The target was an HMA domain-containing protein from Campylobacterales.

Target sequence: MKKVLLSLAALVAVAGADQLVKLNVSGMTCPACVKNVKESLSEVKGVKESSVYLKEGRAEVKAAEGTKPEAMCDAIKQAGYGCKVVK

Starting antibody Fv, with heavy and light chains each numbered sequentially: VH: QVQLVQSGAEVKKPGASVKVSCKASGYTFTFYDMNWMRQAPGQGLEWMGWIDTDDGSTTYADKFQGRVTFTLDTSISTAYMELSRLRSDDTAVYYCARSGFSSGGRPSYFNIWGQGTLVTVSS VL: DVVMTQSPLSLPVTLGQPASISCRSSQSLLNSNGRTRLHWYLQKPGQSPQLLIYLASNRKSGVPDRFSGSGSGTDFTLKISRVEAEDVGVYYCMQSLQSPHTFGQGTKLEIK

Structure prediction before any mutation:
């Protein structure tokens, strides 16, 4: 049973598991900024969902396994905001 | 500034090939997929296919399968489209466009477009 | 292939008046995760296309709020609440649900 589950997990692991990436986002001053950040993140390959918290200056991003957190910050910087990946 | 800059206009004879370049700047090239469209004079837009800029895999619209090739040079953030065995009805403006939503590995919408490259095919 | 049909193909409009463009698809554009893969572009005279609306109703950043998109399933509408001179050009709807991705024929908006 354990070997069969590992084999099935190995076959399914080709699809990968989602990851949650936390970002610090600076320069967001209004609700329109939140929309801009969410839009920019949605354009990154592998990003599935995002939550952007204006008051806290942070974002949480659900993405496919293998999606580079650097791509998320790159997108936010393209929109005109600061970004750092939370380690 | 995020932009796509394409190579200049081309005049070709029937039976020749053309290779159009699309240079990206202002973002990390391999983080977004590249699409190619064309527009014949006075006509609408036609999607030709796309390339995954990270792994190089391609999808071609059936109409162009066997005549079109998409390639990349990631060291200079450039995508290429080559169309072979040109015919007069291949006369069109060719566009590259960055796709914005690629969930499931499929292009979604095109948020950044190149300026277009006119290819004229005439005897 | 998914056929995209726009109407009208020619749309003369008086400045300051509303405009409405219809787009119909030959099949539903709703994907399995609940997203409607219908998008609108404007091609101004002598320019490349630019994105206006994505996923049926989302206005791209920087697009004026006089533009709105609506609809679901197979029937979609782009509305301009008050047409301005800069709105002149050809409007295209596009589906990205199935390969090949296909555009409507275009609607040419002109000031009369």

All structures and outcomes here were computed, not measured, with each effect judged by comparing predicted interfaces.

Step 1 introduced light K60D into the starting design. This CDR-L2 lysine lay against target E39 and formed salt bridges with both E39 and E43. Predicted affinity decreased sharply, and the starting design remained the current lead. The variant could not be placed reliably on the target, but the likely cause was charge reversal: a carboxylate would repel the two glutamates that the lysine had attracted.

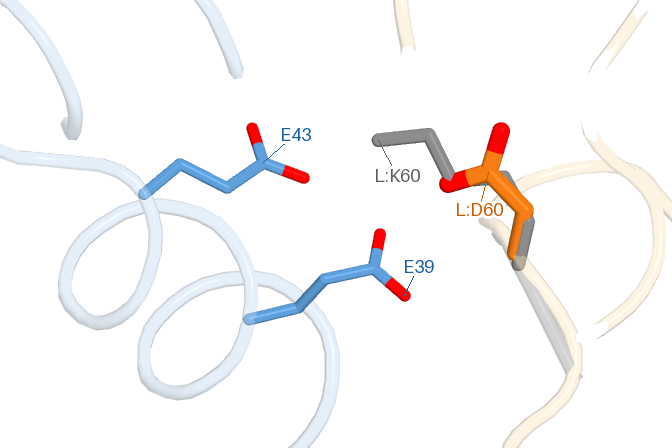
Light K60D is overlaid on the earlier design's pose, with the old side chain in gray, the new one in orange and target E39 and E43 in blue. These views use one predicted model apiece and draw its polar contacts as dashes; the discussion ignores those that don't recur across predictions.

Step 2 combined heavy F101D/Y109F with light S61N. In CDR-H3, F101 had only grazed target S42 and E43, while Y109 rested against E43. In CDR-L2, S61 had hydrogen-bonded to target N36 and E39. The combination was computed to be unfavorable and was dropped. Its binding geometry was uncertain. An aspartate near target E43 or disturbed hydrogen bonds at light 61 could have contributed, but the effects of the three mutations could not be separated.

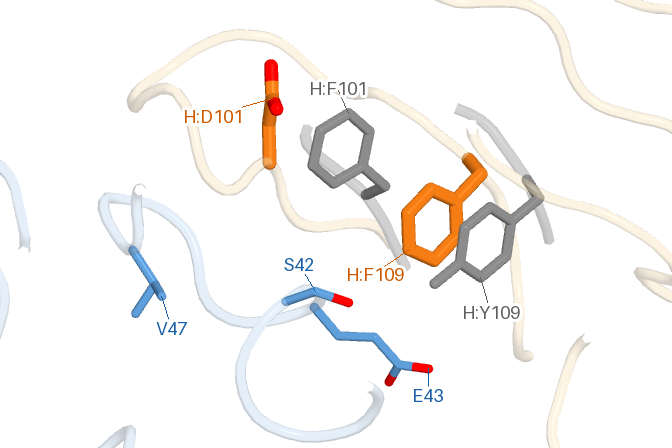
Heavy F101D/Y109F is shown with target S42, E43 and V47.

Step 3 tested heavy G100R, at a CDR-H3 glycine in marginal contact with target E43. The mutation was expected to reduce affinity greatly. No dependable complex emerged. Although arginine beside glutamate suggests a salt bridge, a long, charged side chain may have had too little room where glycine had sat.

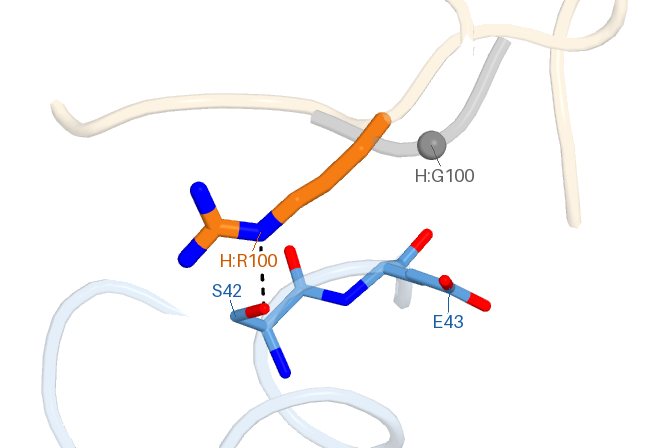
Heavy G100R appears beside target S42 and E43.

Step 4 made heavy F31R/D33A/Y109L. In CDR-H1, F31 had packed against target E70, A71 and D74, and D33 had formed a salt bridge with target K45. Heavy Y109 had leaned on target E43. A large decrease in predicted affinity followed, and the new contacts could not be assigned. Removing two aromatic rings and a charge pair at once probably cost more than the replacements returned, though the share of each was unknown.

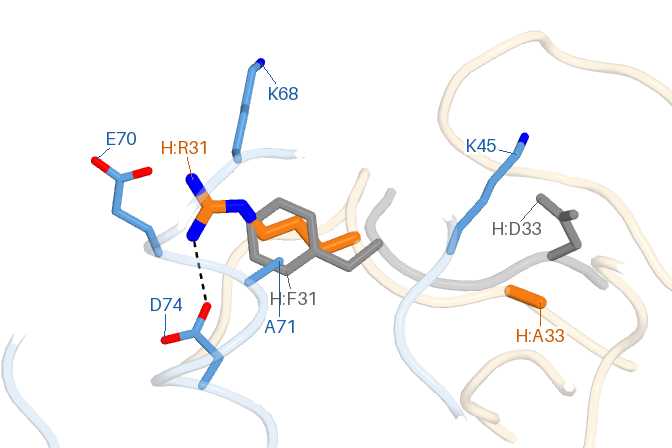
Heavy F31R/D33A is drawn with target K45, K68, E70, A71 and D74.

Step 5 returned to the glycine at the edge of target E43 with heavy G100K. This was computed to be strongly unfavorable, and the variant's position on the target was unresolved. Lysine thus behaved like arginine, suggesting that a nearby acid was not enough to make this site suitable for a long, positive side chain.

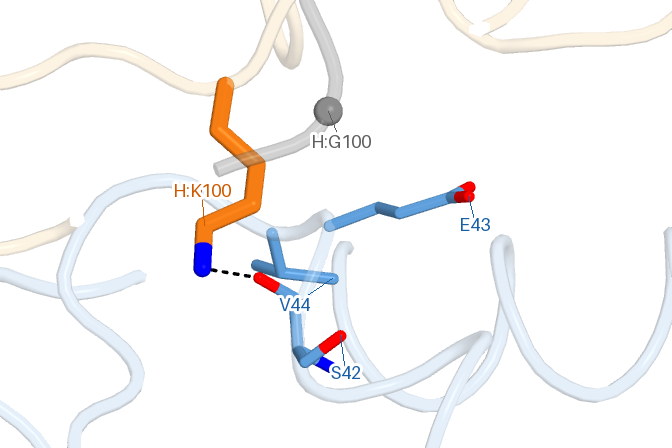
Heavy G100K is shown near target S42, E43 and V44.

In step 6, heavy F31G removed the ring that lay across target E70, A71 and D74. Predicted affinity decreased. No trustworthy arrangement of the complex was found, but glycine has no side chain to cover that stretch of helix, and it may also have made CDR-H1 more flexible.

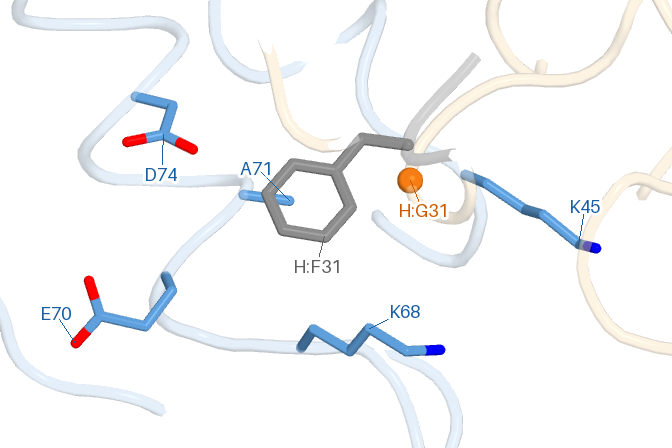
Heavy F31G is pictured with target residues including E70, A71 and D74.

Step 7, heavy D33W, replaced the CDR-H1 aspartate paired with target K45. The exchange was expected to reduce affinity. Where the tryptophan would sit remained unclear. An indole ring can interact favorably with lysine, but here the lost salt bridge, the added bulk or both apparently outweighed any such benefit.

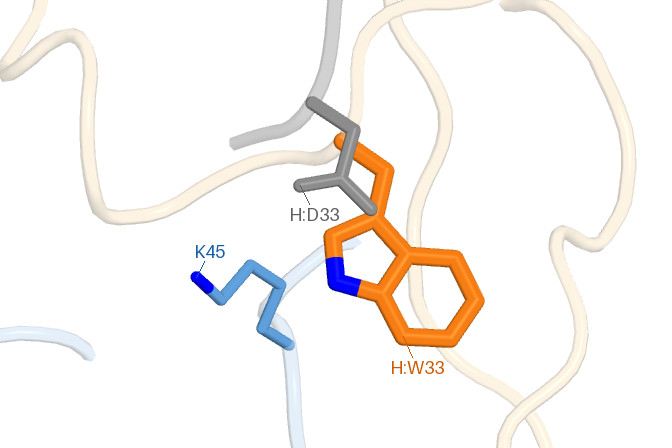
Heavy D33W appears with target K45.

Step 8 tried heavy F101K, at the CDR-H3 phenylalanine that brushed target S42 and E43. Predicted affinity fell steeply, leaving no reliable picture of the interface. Such faint original contacts did not explain so large a loss. One possibility was that the aromatic ring helped to hold the loop in shape.

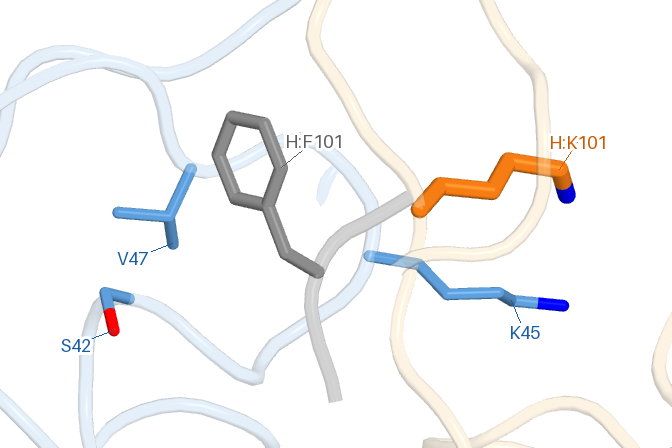
Heavy K101 from the F101K variant is overlaid on the earlier design's pose, near target S42, K45 and V47.

Step 9 used light K60N to put a neutral amide in place of the lysine bridging target E39 and E43. The mutation was computed to be highly unfavorable, so the starting design was still the current lead. The binding mode was again uncertain. Since both asparagine and aspartate fared badly, repulsion alone could not account for the pattern, and the position probably needed the positive charge and reach of lysine.

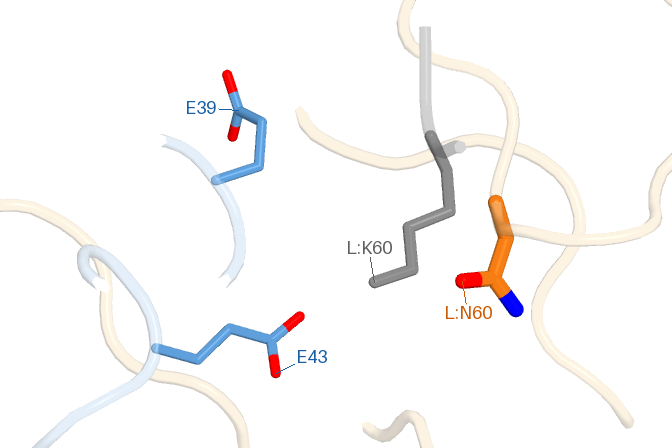
Light K60N is shown with target E39 and E43.

Step 10 altered CDR-H3 with heavy G100V/F101Y/S103G. G100 had just reached target E43, F101 had skimmed target S42 and E43, and S103 had made no consistent contact. Predicted affinity increased, and this triple mutant became the current lead.

Heavy V100 now packed against target E43. Heavy Y101 formed a backbone-to-backbone hydrogen bond with that glutamate and lay against target K45, while heavy G103 lightly touched target S42 and V47. The surroundings of target E43 also shifted: it gained a hydrogen bond from heavy Y109, but lost its salt bridge with heavy R98 and its packing with heavy Y32 and N111. A closer fit of the loop plausibly outweighed those losses, since even glutamate and lysine offer nonpolar stems for packing. No single mutation could be given the credit.

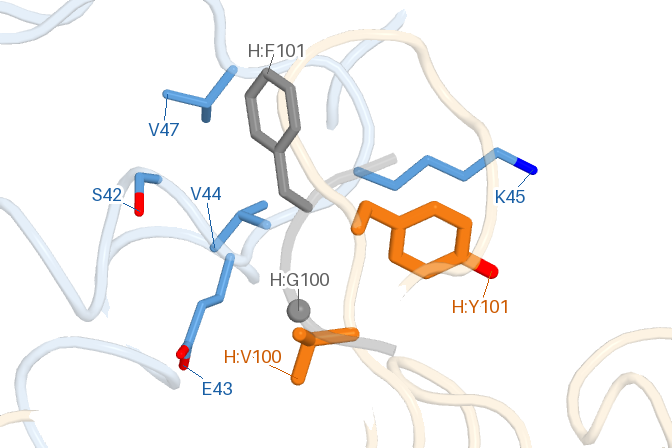
Heavy G100V/F101Y is drawn with target S42, E43, V44, K45 and V47.

Step 11 added heavy F31D to the new lead, replacing the ring that covered target E70, A71 and D74. A marked drop in predicted affinity resulted. The complex could not be modelled with confidence, but aspartate would both give up the aromatic packing and bring negative charge toward two target acids.

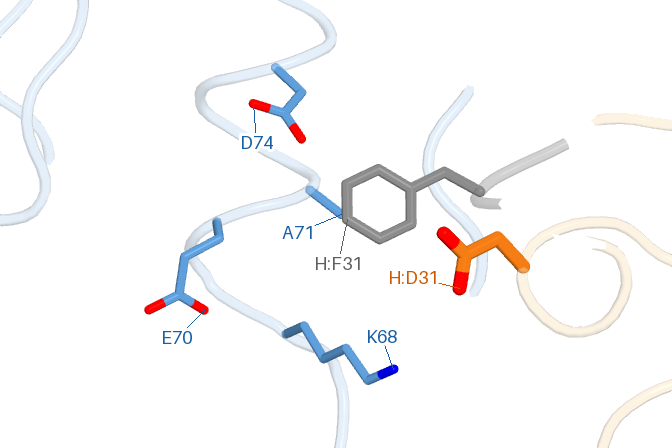
Heavy F31D appears near target K68, E70, A71 and D74.

Step 12, heavy V100N, exchanged the valine resting on target E43 for a polar residue of similar size. This was expected to reduce affinity substantially, and valine was kept. The asparagine's contacts could not be established. Together with the arginine and lysine results, the loss suggested that this site preferred a compact, nonpolar side chain, perhaps because polar groups were costly to bury there.

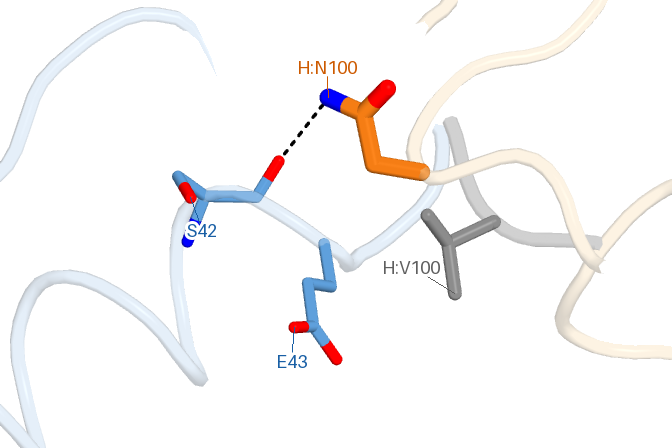
Heavy V100N is shown beside target S42 and E43.

Step 13 made heavy G103T, at the CDR-H3 glycine in glancing contact with target S42 and V47. It was computed to be strongly unfavorable and was not retained. The threonine packed against target K48, so the contacts alone did not explain the loss. Glycine allows backbone angles that a β-branched residue resists, and the loop may have needed that freedom. An added contact was evidently no guarantee of improvement.

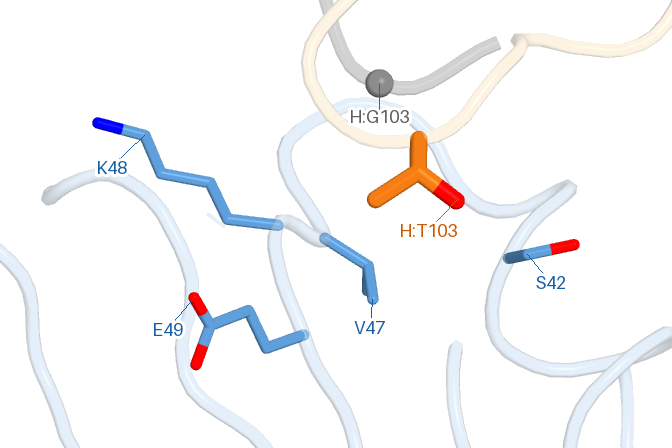
Heavy G103T is pictured with target S42, V47, K48 and E49.

In step 14, heavy Y32T shortened a CDR-H1 residue that hydrogen-bonded to target Q78. Predicted affinity decreased greatly, and the variant had no well-defined placement. Threonine keeps a hydroxyl but holds it much closer to the backbone, so it probably could neither reach the glutamine nor fill the space left by the ring.

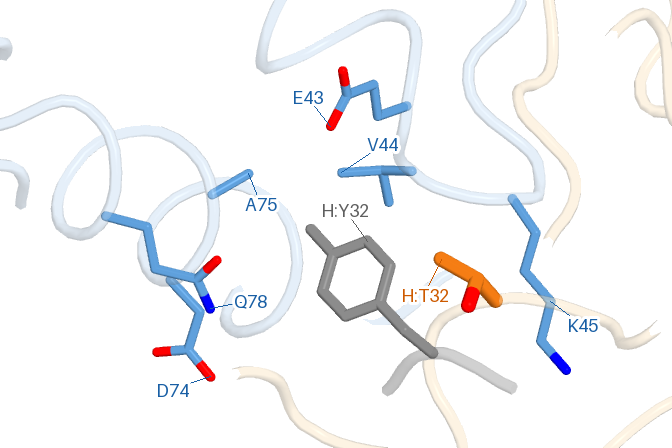
Heavy Y32T is drawn with target E43, V44, K45, D74, A75 and Q78.

Step 15 tested heavy T53P, at a CDR-H2 position with no persistent target contact. The mutation was computed to be unfavorable, leaving the current lead unchanged. Proline made no stable contact either, so the effect was presumably indirect. Its rigid backbone may have distorted the loop and displaced neighboring residues.

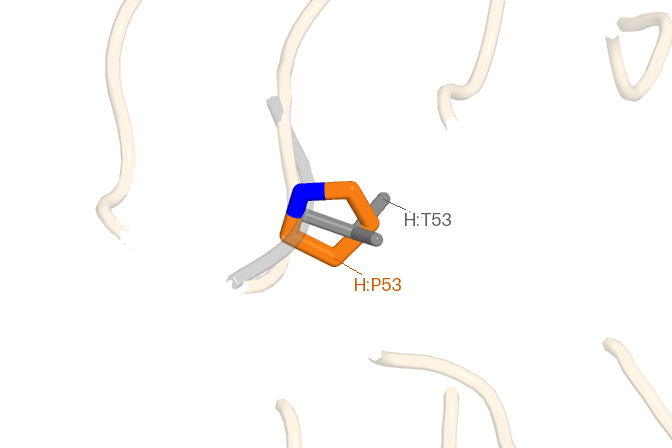
Heavy T53P is shown with no target residue close enough to draw.

Step 16 introduced heavy S102D, at a CDR-H3 serine that only grazed target S42. The mutation was expected to enhance affinity and was carried into the current lead. The aspartate touched S42 just as lightly, so direct contacts offered no explanation. Longer-range attraction to target lysines such as K45 and K48, or a steadier loop conformation, might have been responsible.

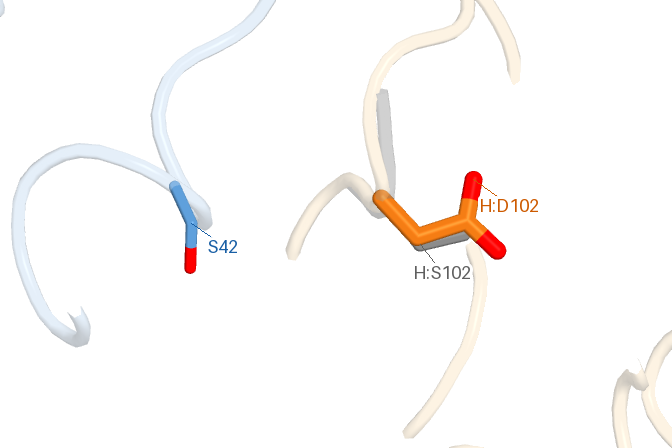
Heavy S102D appears next to target S42.

Step 17 applied heavy G105T to that lead, at a CDR-H3 glycine in slight contact with target K45. Predicted affinity increased, and the mutation was kept. The threonine now packed against K45, probably supplying a surface for the lysine's long stem that glycine lacked. The same substitution had been unfavorable at heavy 103, which showed how much its effect depended on its place in the loop.

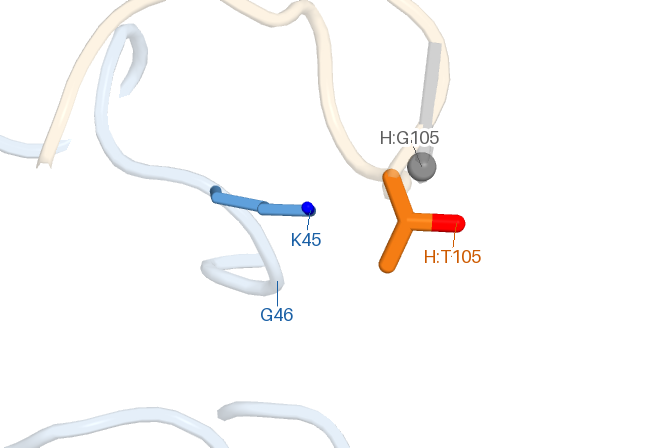
Heavy G105T is shown with target K45 and G46.

The best design overall carried heavy G100V/F101Y/S102D/S103G/G105T with an unchanged light chain. Its predicted affinity was far higher than that of the starting design, and its interface was modelled with confidence.

Final sequence: VH: QVQLVQSGAEVKKPGASVKVSCKASGYTFTFYDMNWMRQAPGQGLEWMGWIDTDDGSTTYADKFQGRVTFTLDTSISTAYMELSRLRSDDTAVYYCARSVYDGGTRPSYFNIWGQGTLVTVSS VL: DVVMTQSPLSLPVTLGQPASISCRSSQSLLNSNGRTRLHWYLQKPGQSPQLLIYLASNRKSGVPDRFSGSGSGTDFTLKISRVEAEDVGVYYCMQSLQSPHTFGQGTKLEIK

In this complex, heavy G104 made a backbone-to-backbone hydrogen bond with target G46, heavy Y101 packed against both target V44 and K45, and heavy D54 formed a salt bridge with target K68. The original salt bridges from heavy D33 and D52 to target K45 were no longer evident, nor were the contacts of heavy Y109. Light R59 lay close to target K35, a possible source of repulsion.

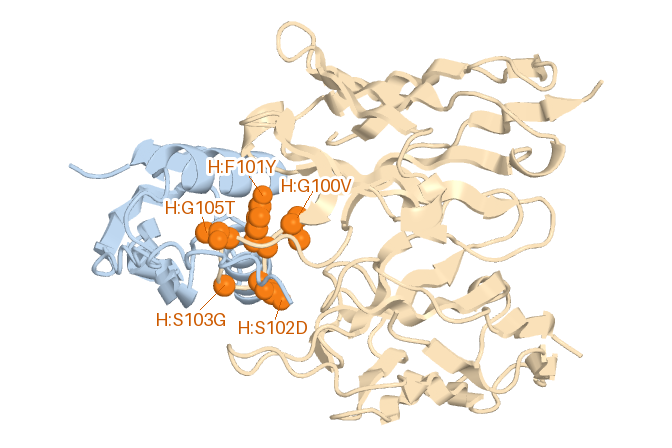
The whole final complex is shown with the target in pale blue, the binder in pale orange and the side chains that differ from the start as orange spheres.

Taken together, the predictions favored a binder that engaged three parts of this target. On the helix bearing target N36, E39 and E43, they favored a long, positive side chain at light 60, accompanied by hydrogen bonds from light Y54, light S61 and heavy N111. On the helix spanning target E70 to Q78, they favored aromatic residues in CDR-H1, with heavy F31 for packing and heavy Y32 for a hydrogen bond, alongside contacts from heavy V2, Y27, T28 and R98. Along target E43 to G46, they favored a close-fitting CDR-H3 that made backbone hydrogen bonds, with a compact nonpolar residue at heavy 100, an aromatic at 101, aspartate at 102, glycine at 103 and threonine at 105.

The predictions disfavored neutralizing or reversing the charge at light 60, removing the rings at heavy 31 or 32, and placing tryptophan at heavy 33 or proline at heavy 53. Within CDR-H3, they weighed against long basic side chains or asparagine at heavy 100, lysine at 101 and threonine at 103, even where a nearby target residue seemed to offer a new contact.